# A nanobody against a HigA family antidote protein

The target, a HigA family addiction module antidote protein from Acidobacteriota: MLFNPSHPGEVLKDYLGDMTVKEAARRLGVTRSNLSRILNGRAGISAAMSMRLAKAMPYTSPEFWLKMQLNYDLSKAQKSRQPKIKPFPARPHKELASASI

The starting nanobody: QVQLVESGGGSVQAGGSLRLSCAASGVSFSKYITGWFRQAPGKQREFVAAITKRLGIPYYADSVKGRFTITRDNAKNTMYLQMDSLKPEDTAVYYCNASRFPLGPDNGDYWGQGTQVTVSS

The predicted pose of the binder on its target:
């Protein structure tokens, strides 16, 4: 069941077409396990991986992959329950010395 | 038998627009990475734009980004390239392509015959 077609790993799988994980990992210089985790959505695309992908697929750029990961991470965070956080005050609250005795 | 047939090429003035089509028969585009390459005289074939297989995500060469739009209609088994703000540098023969592997100028499974695009200054 696929709920997240914009997941970076799913996109990368589409870019690889029918290339096997073993062959892709070999060409990228990474372990098969590392690549498989990315393709299955269990790991994100790091800056280092984005550089490798852009070299292997020069029609893409490191920014392309990193922006995709950024958008996915933000989307996932937005779907989670959000803590309630107030803006910081414009001036740090100055703790008044208590005159209470 | 698999055929990819391009159409929509022609001559336009710089700043003009053209829309290329690529109709496929004998193969379903939804099972391939599909895209466009171009070749100017005396140059190597270069990548223009593509659409990924399952998710249909478009991607572009930097030289055409923001000016060209690739789309694919899987129901019609046809791919399109909308080319706006054309420049003389866009003059080339444009080829559609389908591949089961990441695209490259020499590694497509199927190629069309090409359609000429000429942009006059």
């Amino acid at each position: 069941m696929l709920f997240n077609p914009s997941h970076p790993g799913e996109v990368l799988k589409d870019y690889l077409g029918d290339m096997t994980v073993k062959e892709a990992a070999r060409r990228l210089g990474v372990t098969r396990s590392n690549l498989s985790r990315i393709l299955n959505g269990r790991a994100g695309i790091s800056a280092a991986m984005s550089m490798r992908l852009a070299k292997a697929m020069p029609y893409t750029s490191p920014e392309f992959w990193l922006k995709m990961q950024l958008n996915y991470d933000l989307s996932k965070a937005q779907k989670s329950r959000q803590p309630k956080i107030k803006p910081f005050p414009a001036r740090p609250h100055k703790e008044l010395a208590s005159a209470s005795i | 038998q698999v055929q990819l047939v391009e159409s929509g090429g022609g001559s336009v003035q710089a700043g003009g627009s053209l829309r290329l089509s690529c109709a496929a028969s004998g193969v379903s585009f939804s099972k391939y990475i599909t895209g466009w390459f171009r070749q100017a005289p005396g140059k190597q074939r270069e990548f223009v734009a593509a659409i990924t297989k399952r998710l249909g995500i478009p991607y572009y060469a930097d030289s055409v980004k923001g000016r060209f739009t690739i789309t694919r209609d899987n129901a019609k088994n046809t791919m399109y390239l909308q080319m706006d703000s054309l420049k003389p540098e866009d003059t080339a023969v444009y080829y559609c392509n389908a591949s089961r592997f990441p695209l490259g100028p020499d590694n497509g499974d199927y190629w069309g015959q090409g359609t000429q695009v000429t942009v006059s200054s």

The site comprised the target's helical residues Glu10, Val11, Asp14, Tyr15, Leu16 and Phe64, with loop residues Gly17 to Met19 and Pro58 to Thr60. The nanobody's CDR2 lay along the acidic stretch around Asp14, CDR3 reached Leu16, Asp18 and Met19, and framework Phe37 and Phe47 rested on target Tyr59. Numbering runs sequentially along each chain, and both chains have a Pro58 and a Tyr59.

Nothing was measured in the lab: every structure was computed, and each effect was called from the modelled interface. All changes were to the nanobody, and each mutant was compared with its parent, the best design up to then.

## Tyr59→Asp + Pro105→His

Tyr59→Asp + Pro105→His appeared to have no effect on predicted binding. In CDR2, Asp59 still touched target Tyr59 but lost the ring's packing on Tyr15. In CDR3, His105 only grazed target Met19 and Arg27, while Leu103 settled against target Tyr59, perhaps compensating. The starting design remained the parent.

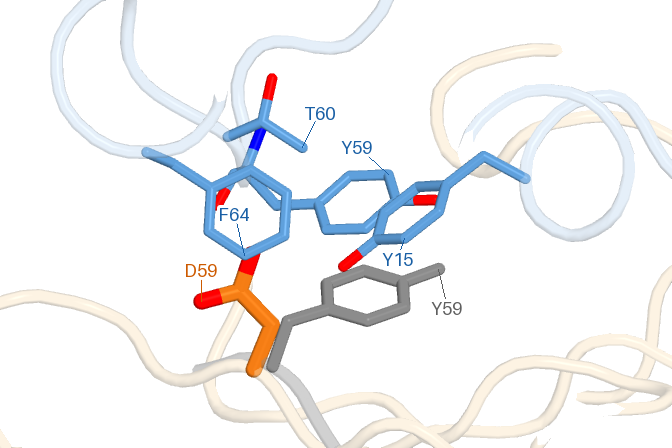
Tyr59→Asp beside target Tyr15, Tyr59, Thr60 and Phe64, with the old side chain gray, the new one orange and the target's residues blue. Dashes in these pictures mark polar contacts in a single prediction; the text counts only contacts that most of the models share.

## Leu55→Lys + Arg100→Lys + Gly104→Phe

The predicted effect of Leu55→Lys + Arg100→Lys + Gly104→Phe was strongly unfavorable, with no reliable placement of the nanobody. Leu55 in CDR2 had covered target Pro5, Glu10, Val11 and Asp14, and Arg100 in CDR3 had held Asp18 backbone to backbone. Lysine may be a poor replacement for leucine's packing, but no change was isolated.

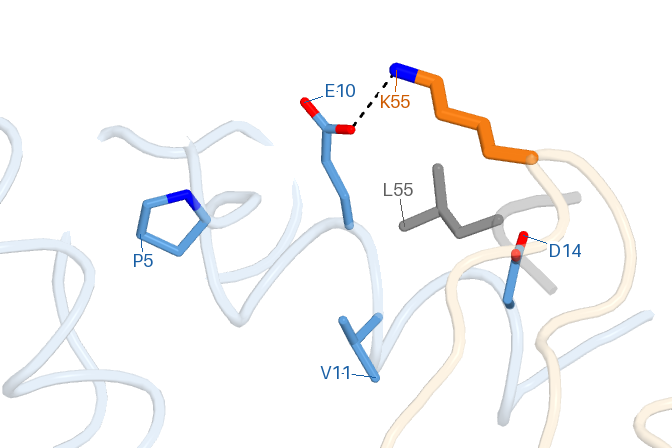
Leu55→Lys with target Pro5, Glu10, Val11 and Asp14.

## Thr52→Phe

For modelled binding, Thr52→Phe was neutral, and it was not kept. This CDR2 position gave up its hydrogen bond to target Asp14, but the ring still packed on Asp14 and Tyr15 and also reached target Tyr59. Nanobody Ile33 and Ile57 lost their packing, so the gains and losses may have cancelled.

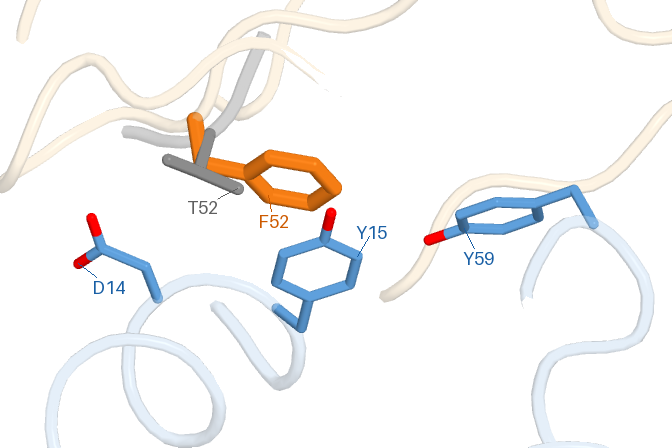
Thr52→Phe with target Asp14, Tyr15 and Tyr59.

## Leu55→Gly + Tyr59→Gly + Pro102→Asp

Relative to the parent, Leu55→Gly + Tyr59→Gly + Pro102→Asp was predicted to disfavor complex formation severely, leaving the docking uncertain. The glycines removed side chains that had packed on target Val11 and Tyr15, and Asp102 put a charge where CDR3 had met Leu16. The loss of nonpolar surface was a plausible cause.

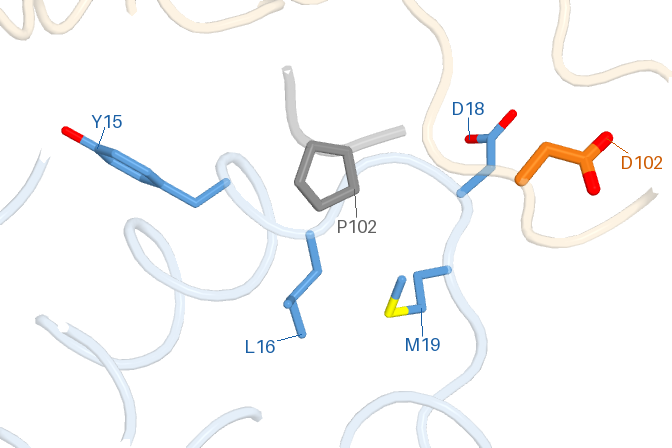
Pro102→Asp, laid onto the parent's pose, with target Tyr15, Leu16, Asp18 and Met19.

## Ile33→Glu + Thr52→Arg

The computed outcome for Ile33→Glu + Thr52→Arg was a large loss, and no convincing complex formed. Ile33 in CDR1 and Thr52 had both packed on target Tyr15. Charged groups may be hard to bury against that ring, even with acidic Asp14 nearby.

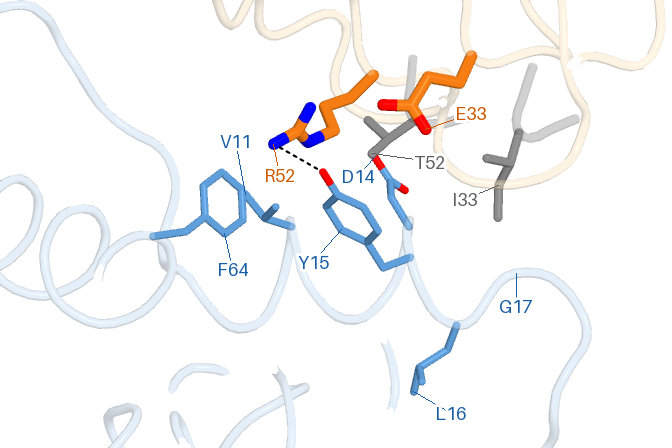
Thr52→Arg and Ile33→Glu with target Val11, Asp14, Tyr15, Leu16, Gly17 and Phe64.

## Ile57→Pro + Arg100→His + Leu103→Lys

Ile57→Pro + Arg100→His + Leu103→Lys appeared to impair predicted binding badly, with no settled orientation. Ile57 had packed on target Val11 and Arg100 on Asp18, while Leu103 had only brushed target Tyr59. Proline could have distorted CDR2, though the blame could not be assigned.

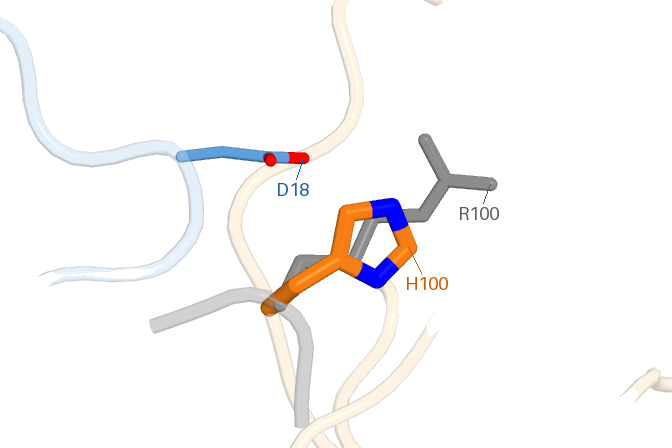
Arg100→His, laid onto the parent's pose, with target Asp18.

## Lys53→Arg

The modelled effect of Lys53→Arg was favorable, and this mutant became the parent. Lysine at this CDR2 position had offered just a salt bridge to target Asp18. Arginine kept it, packed on Gly17 and hydrogen-bonded to that residue's backbone, while its own backbone bonded to Asp14. The broad guanidinium group probably suited the exposed backbone where the target's helix ends.

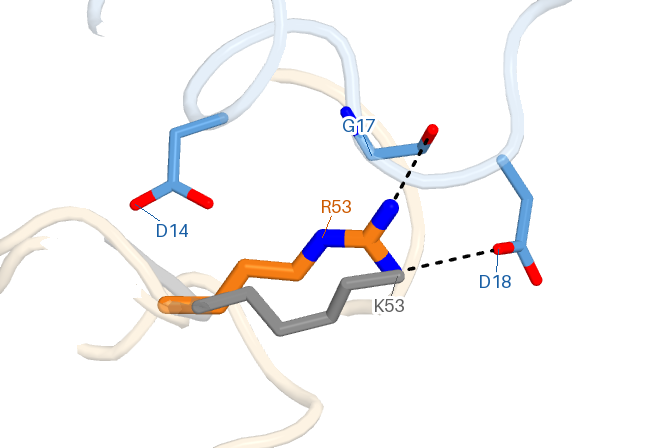
Lys53→Arg with target Asp14, Gly17 and Asp18.

## Arg100→Gln

For predicted binding, Arg100→Gln was neutral, so arginine stayed. In this parent Arg100 had a salt bridge as well as its backbone bond to target Asp18, whereas glutamine made no lasting contact. Arg53 also left Asp18, turning to the backbone of Asp14 and Tyr15. Pairing with Asp18 therefore seemed dispensable.

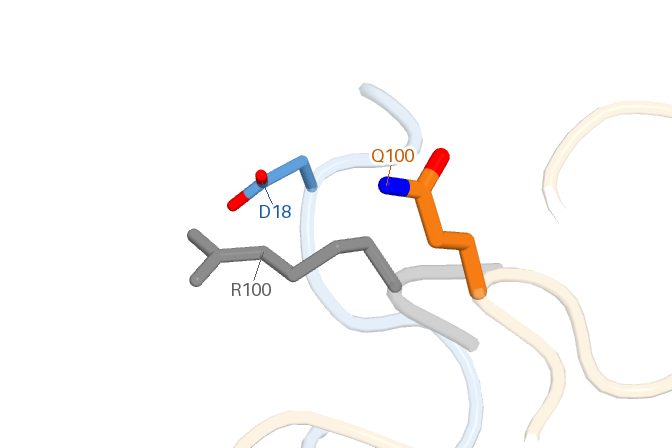
Arg100→Gln with target Asp18.

## Leu55→Thr

Against the parent, Leu55→Thr seemed to disfavor the modelled complex. Threonine kept the backbone bond to target Asp14 and added one from its hydroxyl, but leucine's packing on Glu10, Val11 and Asp14 vanished, as did the bond from Arg53's backbone. A polar contact apparently could not replace nonpolar cover on this helix.

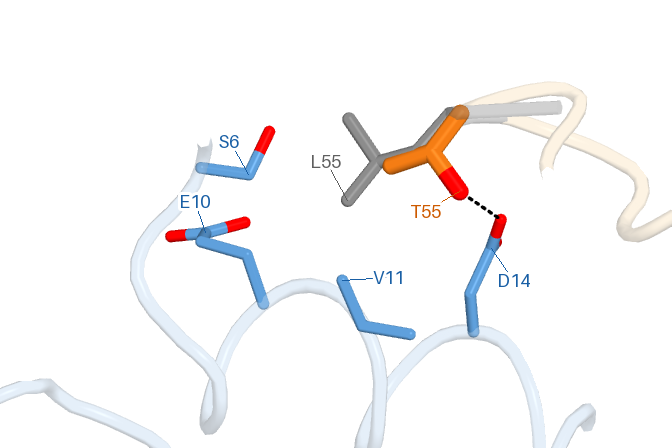
Leu55→Thr with target Ser6, Glu10, Val11 and Asp14.

## Thr52→Asn

The predicted outcome for Thr52→Asn was a loss. Asparagine retained threonine's contacts with target Asp14 and Tyr15, and the nanobody backbone even gained hydrogen bonds to Tyr15. The contacts did not explain the result, although with phenylalanine tolerated, the position may simply dislike more polar side chains.

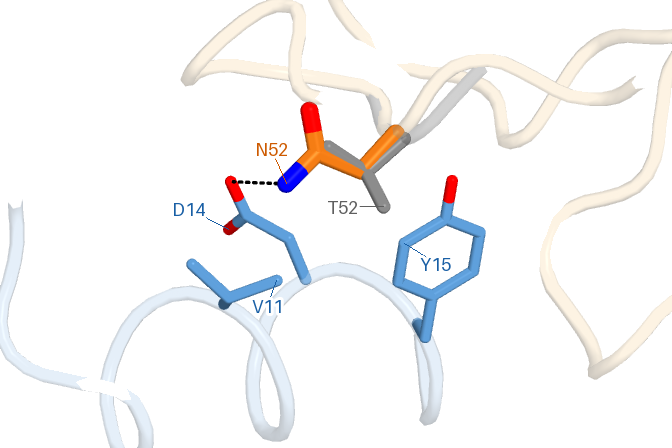
Thr52→Asn with target Val11, Asp14 and Tyr15.

## Ile33→Val

Ile33→Val appeared to weaken predicted binding. Isoleucine had packed on target Tyr15, but valine, one carbon shorter, only skimmed it and Asp14, and Arg53's backbone lost its bond to Asp14. Reach seemed to matter here as well as hydrophobicity.

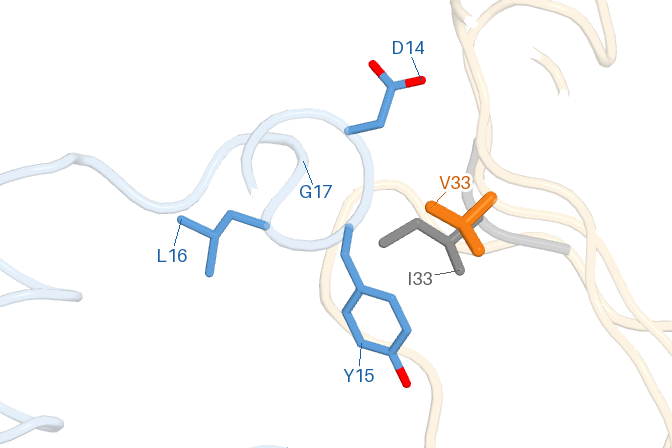
Ile33→Val with target Asp14, Tyr15, Leu16 and Gly17.

## Tyr59→Trp + Gly104→Phe

The computed effect of Tyr59→Trp + Gly104→Phe was neutral, and neither change was kept. Nanobody Tyr59 had been lying on target Tyr59, Thr60 and Phe64; tryptophan added Tyr15 and a hydrogen bond to the backbone of target Tyr59. Phe104 reached target Met19 and Arg27. Possibly offsetting this, Arg53 left Asp18 and nanobody Lys65 came near target Lys67.

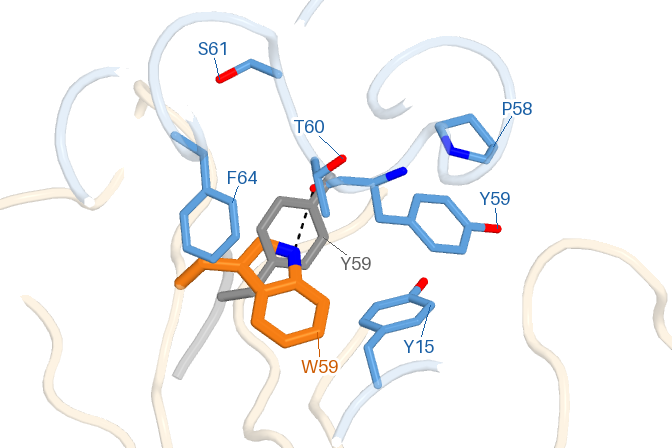
Tyr59→Trp with target Tyr15, Pro58, Tyr59, Thr60, Ser61 and Phe64.

## Arg53→Phe + Arg100→Ser + Pro102→Ser

For modelled binding, Arg53→Phe + Arg100→Ser + Pro102→Ser was highly detrimental, and the nanobody could not be placed with confidence. Both arginines facing target Asp18 were gone, along with the proline that had nestled against Leu16, Met19 and Met57. Since position 100 had tolerated glutamine, the other changes were the likelier causes.

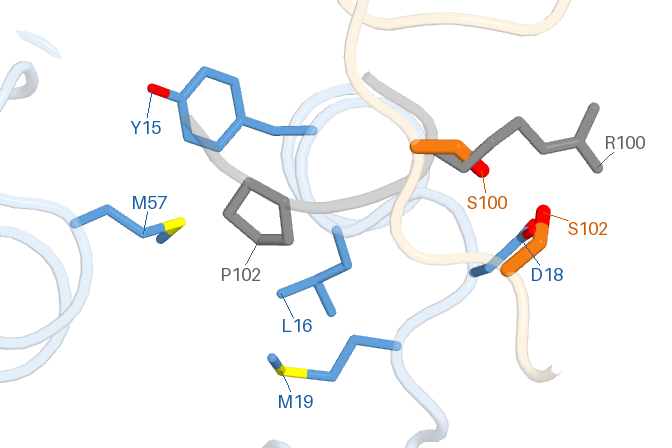
Pro102→Ser and Arg100→Ser, laid onto the parent's pose, with target Tyr15, Leu16, Asp18, Met19 and Met57.

## Pro102→Leu + Gly104→Trp

Compared with the parent, Pro102→Leu + Gly104→Trp was predicted to disfavor the complex heavily, with no dependable binding mode. Leucine is nonpolar enough for the target's Leu16 and Met19, so proline's shape or its restraint on CDR3 may have been what counted. Tryptophan could also have crowded a position where glycine scarcely met the target.

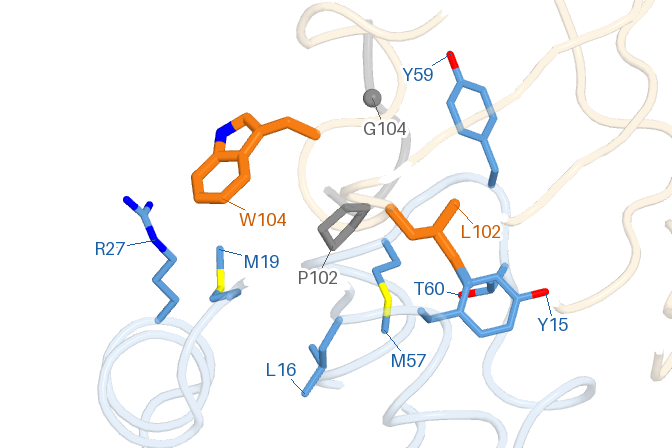
Pro102→Leu and Gly104→Trp with target Tyr15, Leu16, Met19, Arg27, Met57, Tyr59 and Thr60.

## Tyr59→Trp + Leu103→Thr

The modelled outcome for Tyr59→Trp + Leu103→Thr was a gain, and both changes were carried forward. Trp59 again added Tyr15 packing and the bond to the target's Tyr59 backbone. Thr103 packed on target Pro58, where leucine had leaned on target Tyr59. Arg53 traded its Gly17 and Asp18 bonds for the backbone of Asp14 and Tyr15. Tryptophan had brought no gain alongside Phe104, which hinted at a role for Thr103 without proving one.

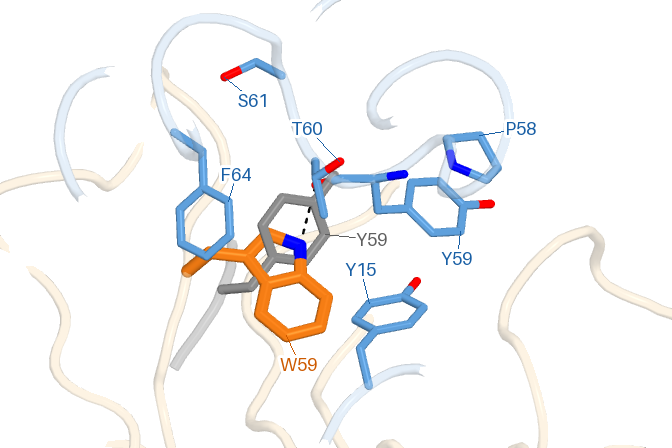
Tyr59→Trp with target Tyr15, Pro58, Tyr59, Thr60, Ser61 and Phe64.

## Leu55→Lys + Phe101→Ile

Leu55→Lys + Phe101→Ile appeared to impair predicted binding greatly, and no trustworthy complex emerged. Phe101 in CDR3 had spanned target Tyr15, Leu16 and Met19, a patch isoleucine may be too small to cover. Lys55 featured in a large loss once more, despite the promise of acidic Glu10 and Asp14, but again it was not tested alone.

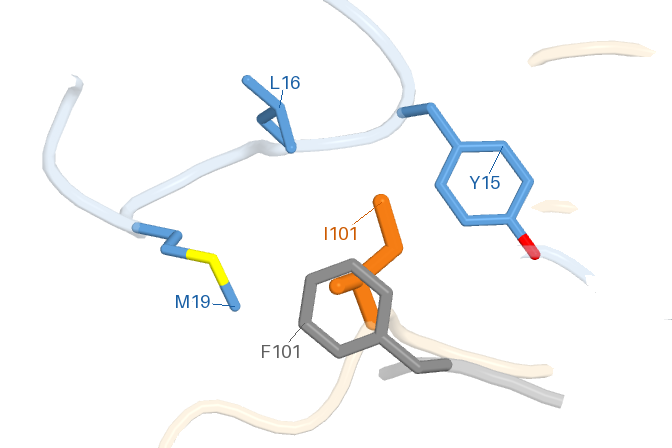
Phe101→Ile with target Tyr15, Leu16 and Met19.

## Pro58→Thr + Trp59→Tyr

The predicted effect of Pro58→Thr + Trp59→Tyr was neutral, and the parent stood. Position 58 in CDR2 only grazed target Phe64 either way. Tyrosine covered the same residues as tryptophan and hydrogen-bonded to target Tyr15 instead of the Tyr59 backbone, so the rings looked interchangeable.

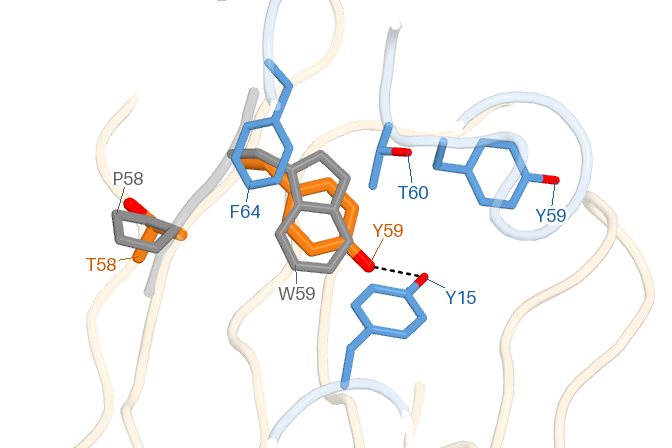
Trp59→Tyr and Pro58→Thr with target Tyr15, Tyr59, Thr60 and Phe64.

## Thr34→Ser + Gly56→Leu + Trp59→Tyr

For computed binding, Thr34→Ser + Gly56→Leu + Trp59→Tyr was beneficial, and this became the parent. Tyr59 again bonded to target Tyr15, but position 34 in CDR1 stayed off the target and Leu56, like glycine, merely brushed Asp14. Nearby, Leu55 regained target Val11, Ile57 reached Phe64, and nanobody Lys65 no longer sat close to target Lys67. CDR2 may have been better seated, though no single change could be credited.

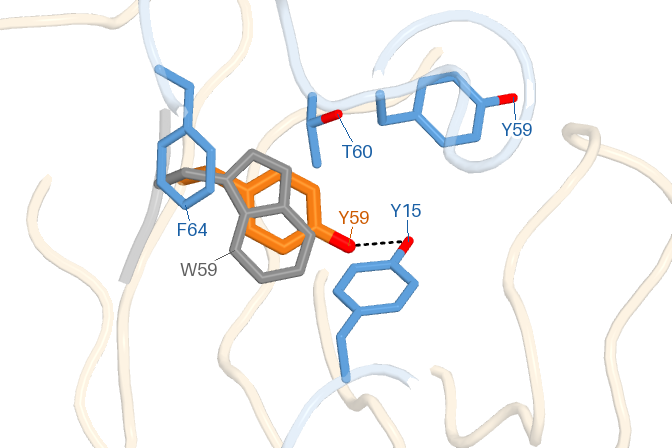
Trp59→Tyr with target Tyr15, Tyr59, Thr60 and Phe64.

## Leu55→Ser

Relative to the parent, Leu55→Ser seemed to disfavor the predicted complex strongly. Serine hydrogen-bonded to target Asp14 but lost both the backbone bond and all the packing on Glu10, Val11 and Asp14. As with threonine, a small hydroxyl side chain was evidently a poor exchange for leucine's bulk.

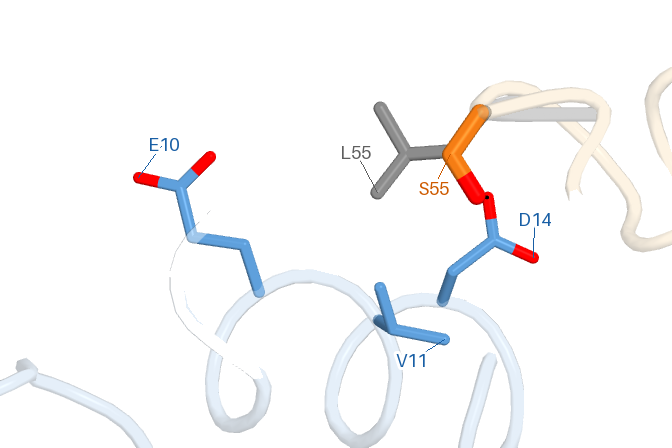
Leu55→Ser with target Glu10, Val11 and Asp14.

## The final design and the target's preferences

The best design carried Thr34→Ser + Lys53→Arg + Gly56→Leu + Leu103→Thr, with position 59 back at tyrosine. Its interface was confidently modelled, and it was predicted to bind far better than the start.

Its sequence: QVQLVESGGGSVQAGGSLRLSCAASGVSFSKYISGWFRQAPGKQREFVAAITRRLLIPYYADSVKGRFTITRDNAKNTMYLQMDSLKPEDTAVYYCNASRFPTGPDNGDYWGQGTQVTVSS

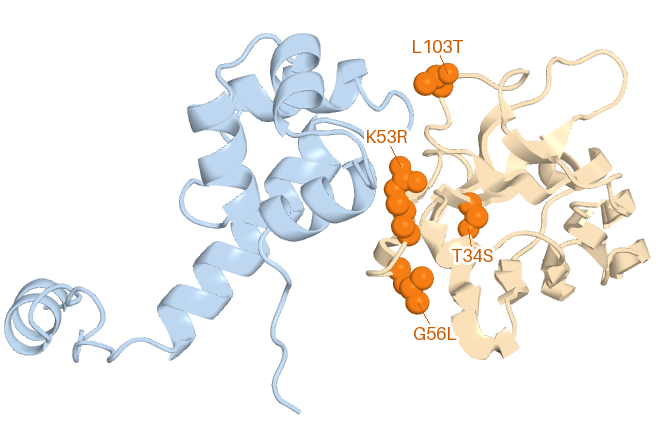
The whole final complex, with the target pale blue, the nanobody pale orange and the side chains that differ from the start as orange spheres.

The predictions favored nonpolar cover around target Val11 and Tyr15, with hydrogen bonds from CDR2 converging on Asp14. The clearest preferences on the nanobody were leucine at 55 over Glu10 and Val11, isoleucine at 33 to reach Tyr15, and arginine at 53 to engage the backbone at the helix end. Position 52 took threonine or phenylalanine. Tyrosine or tryptophan served at 59, against target Tyr15, Tyr59, Thr60 and Phe64, although aspartate was tolerated in an early mutant. Ile57, Phe101 and Pro102 looked worth keeping, but were only ever changed in combination, and framework Phe37 and Phe47 went untested.

Salt bridges to target Asp18 appeared optional. What the predictions argued against was shortening the side chains at 33 and 55, putting asparagine at 52, and trading packing for polar or charged groups simply because the neighboring target surface is acidic.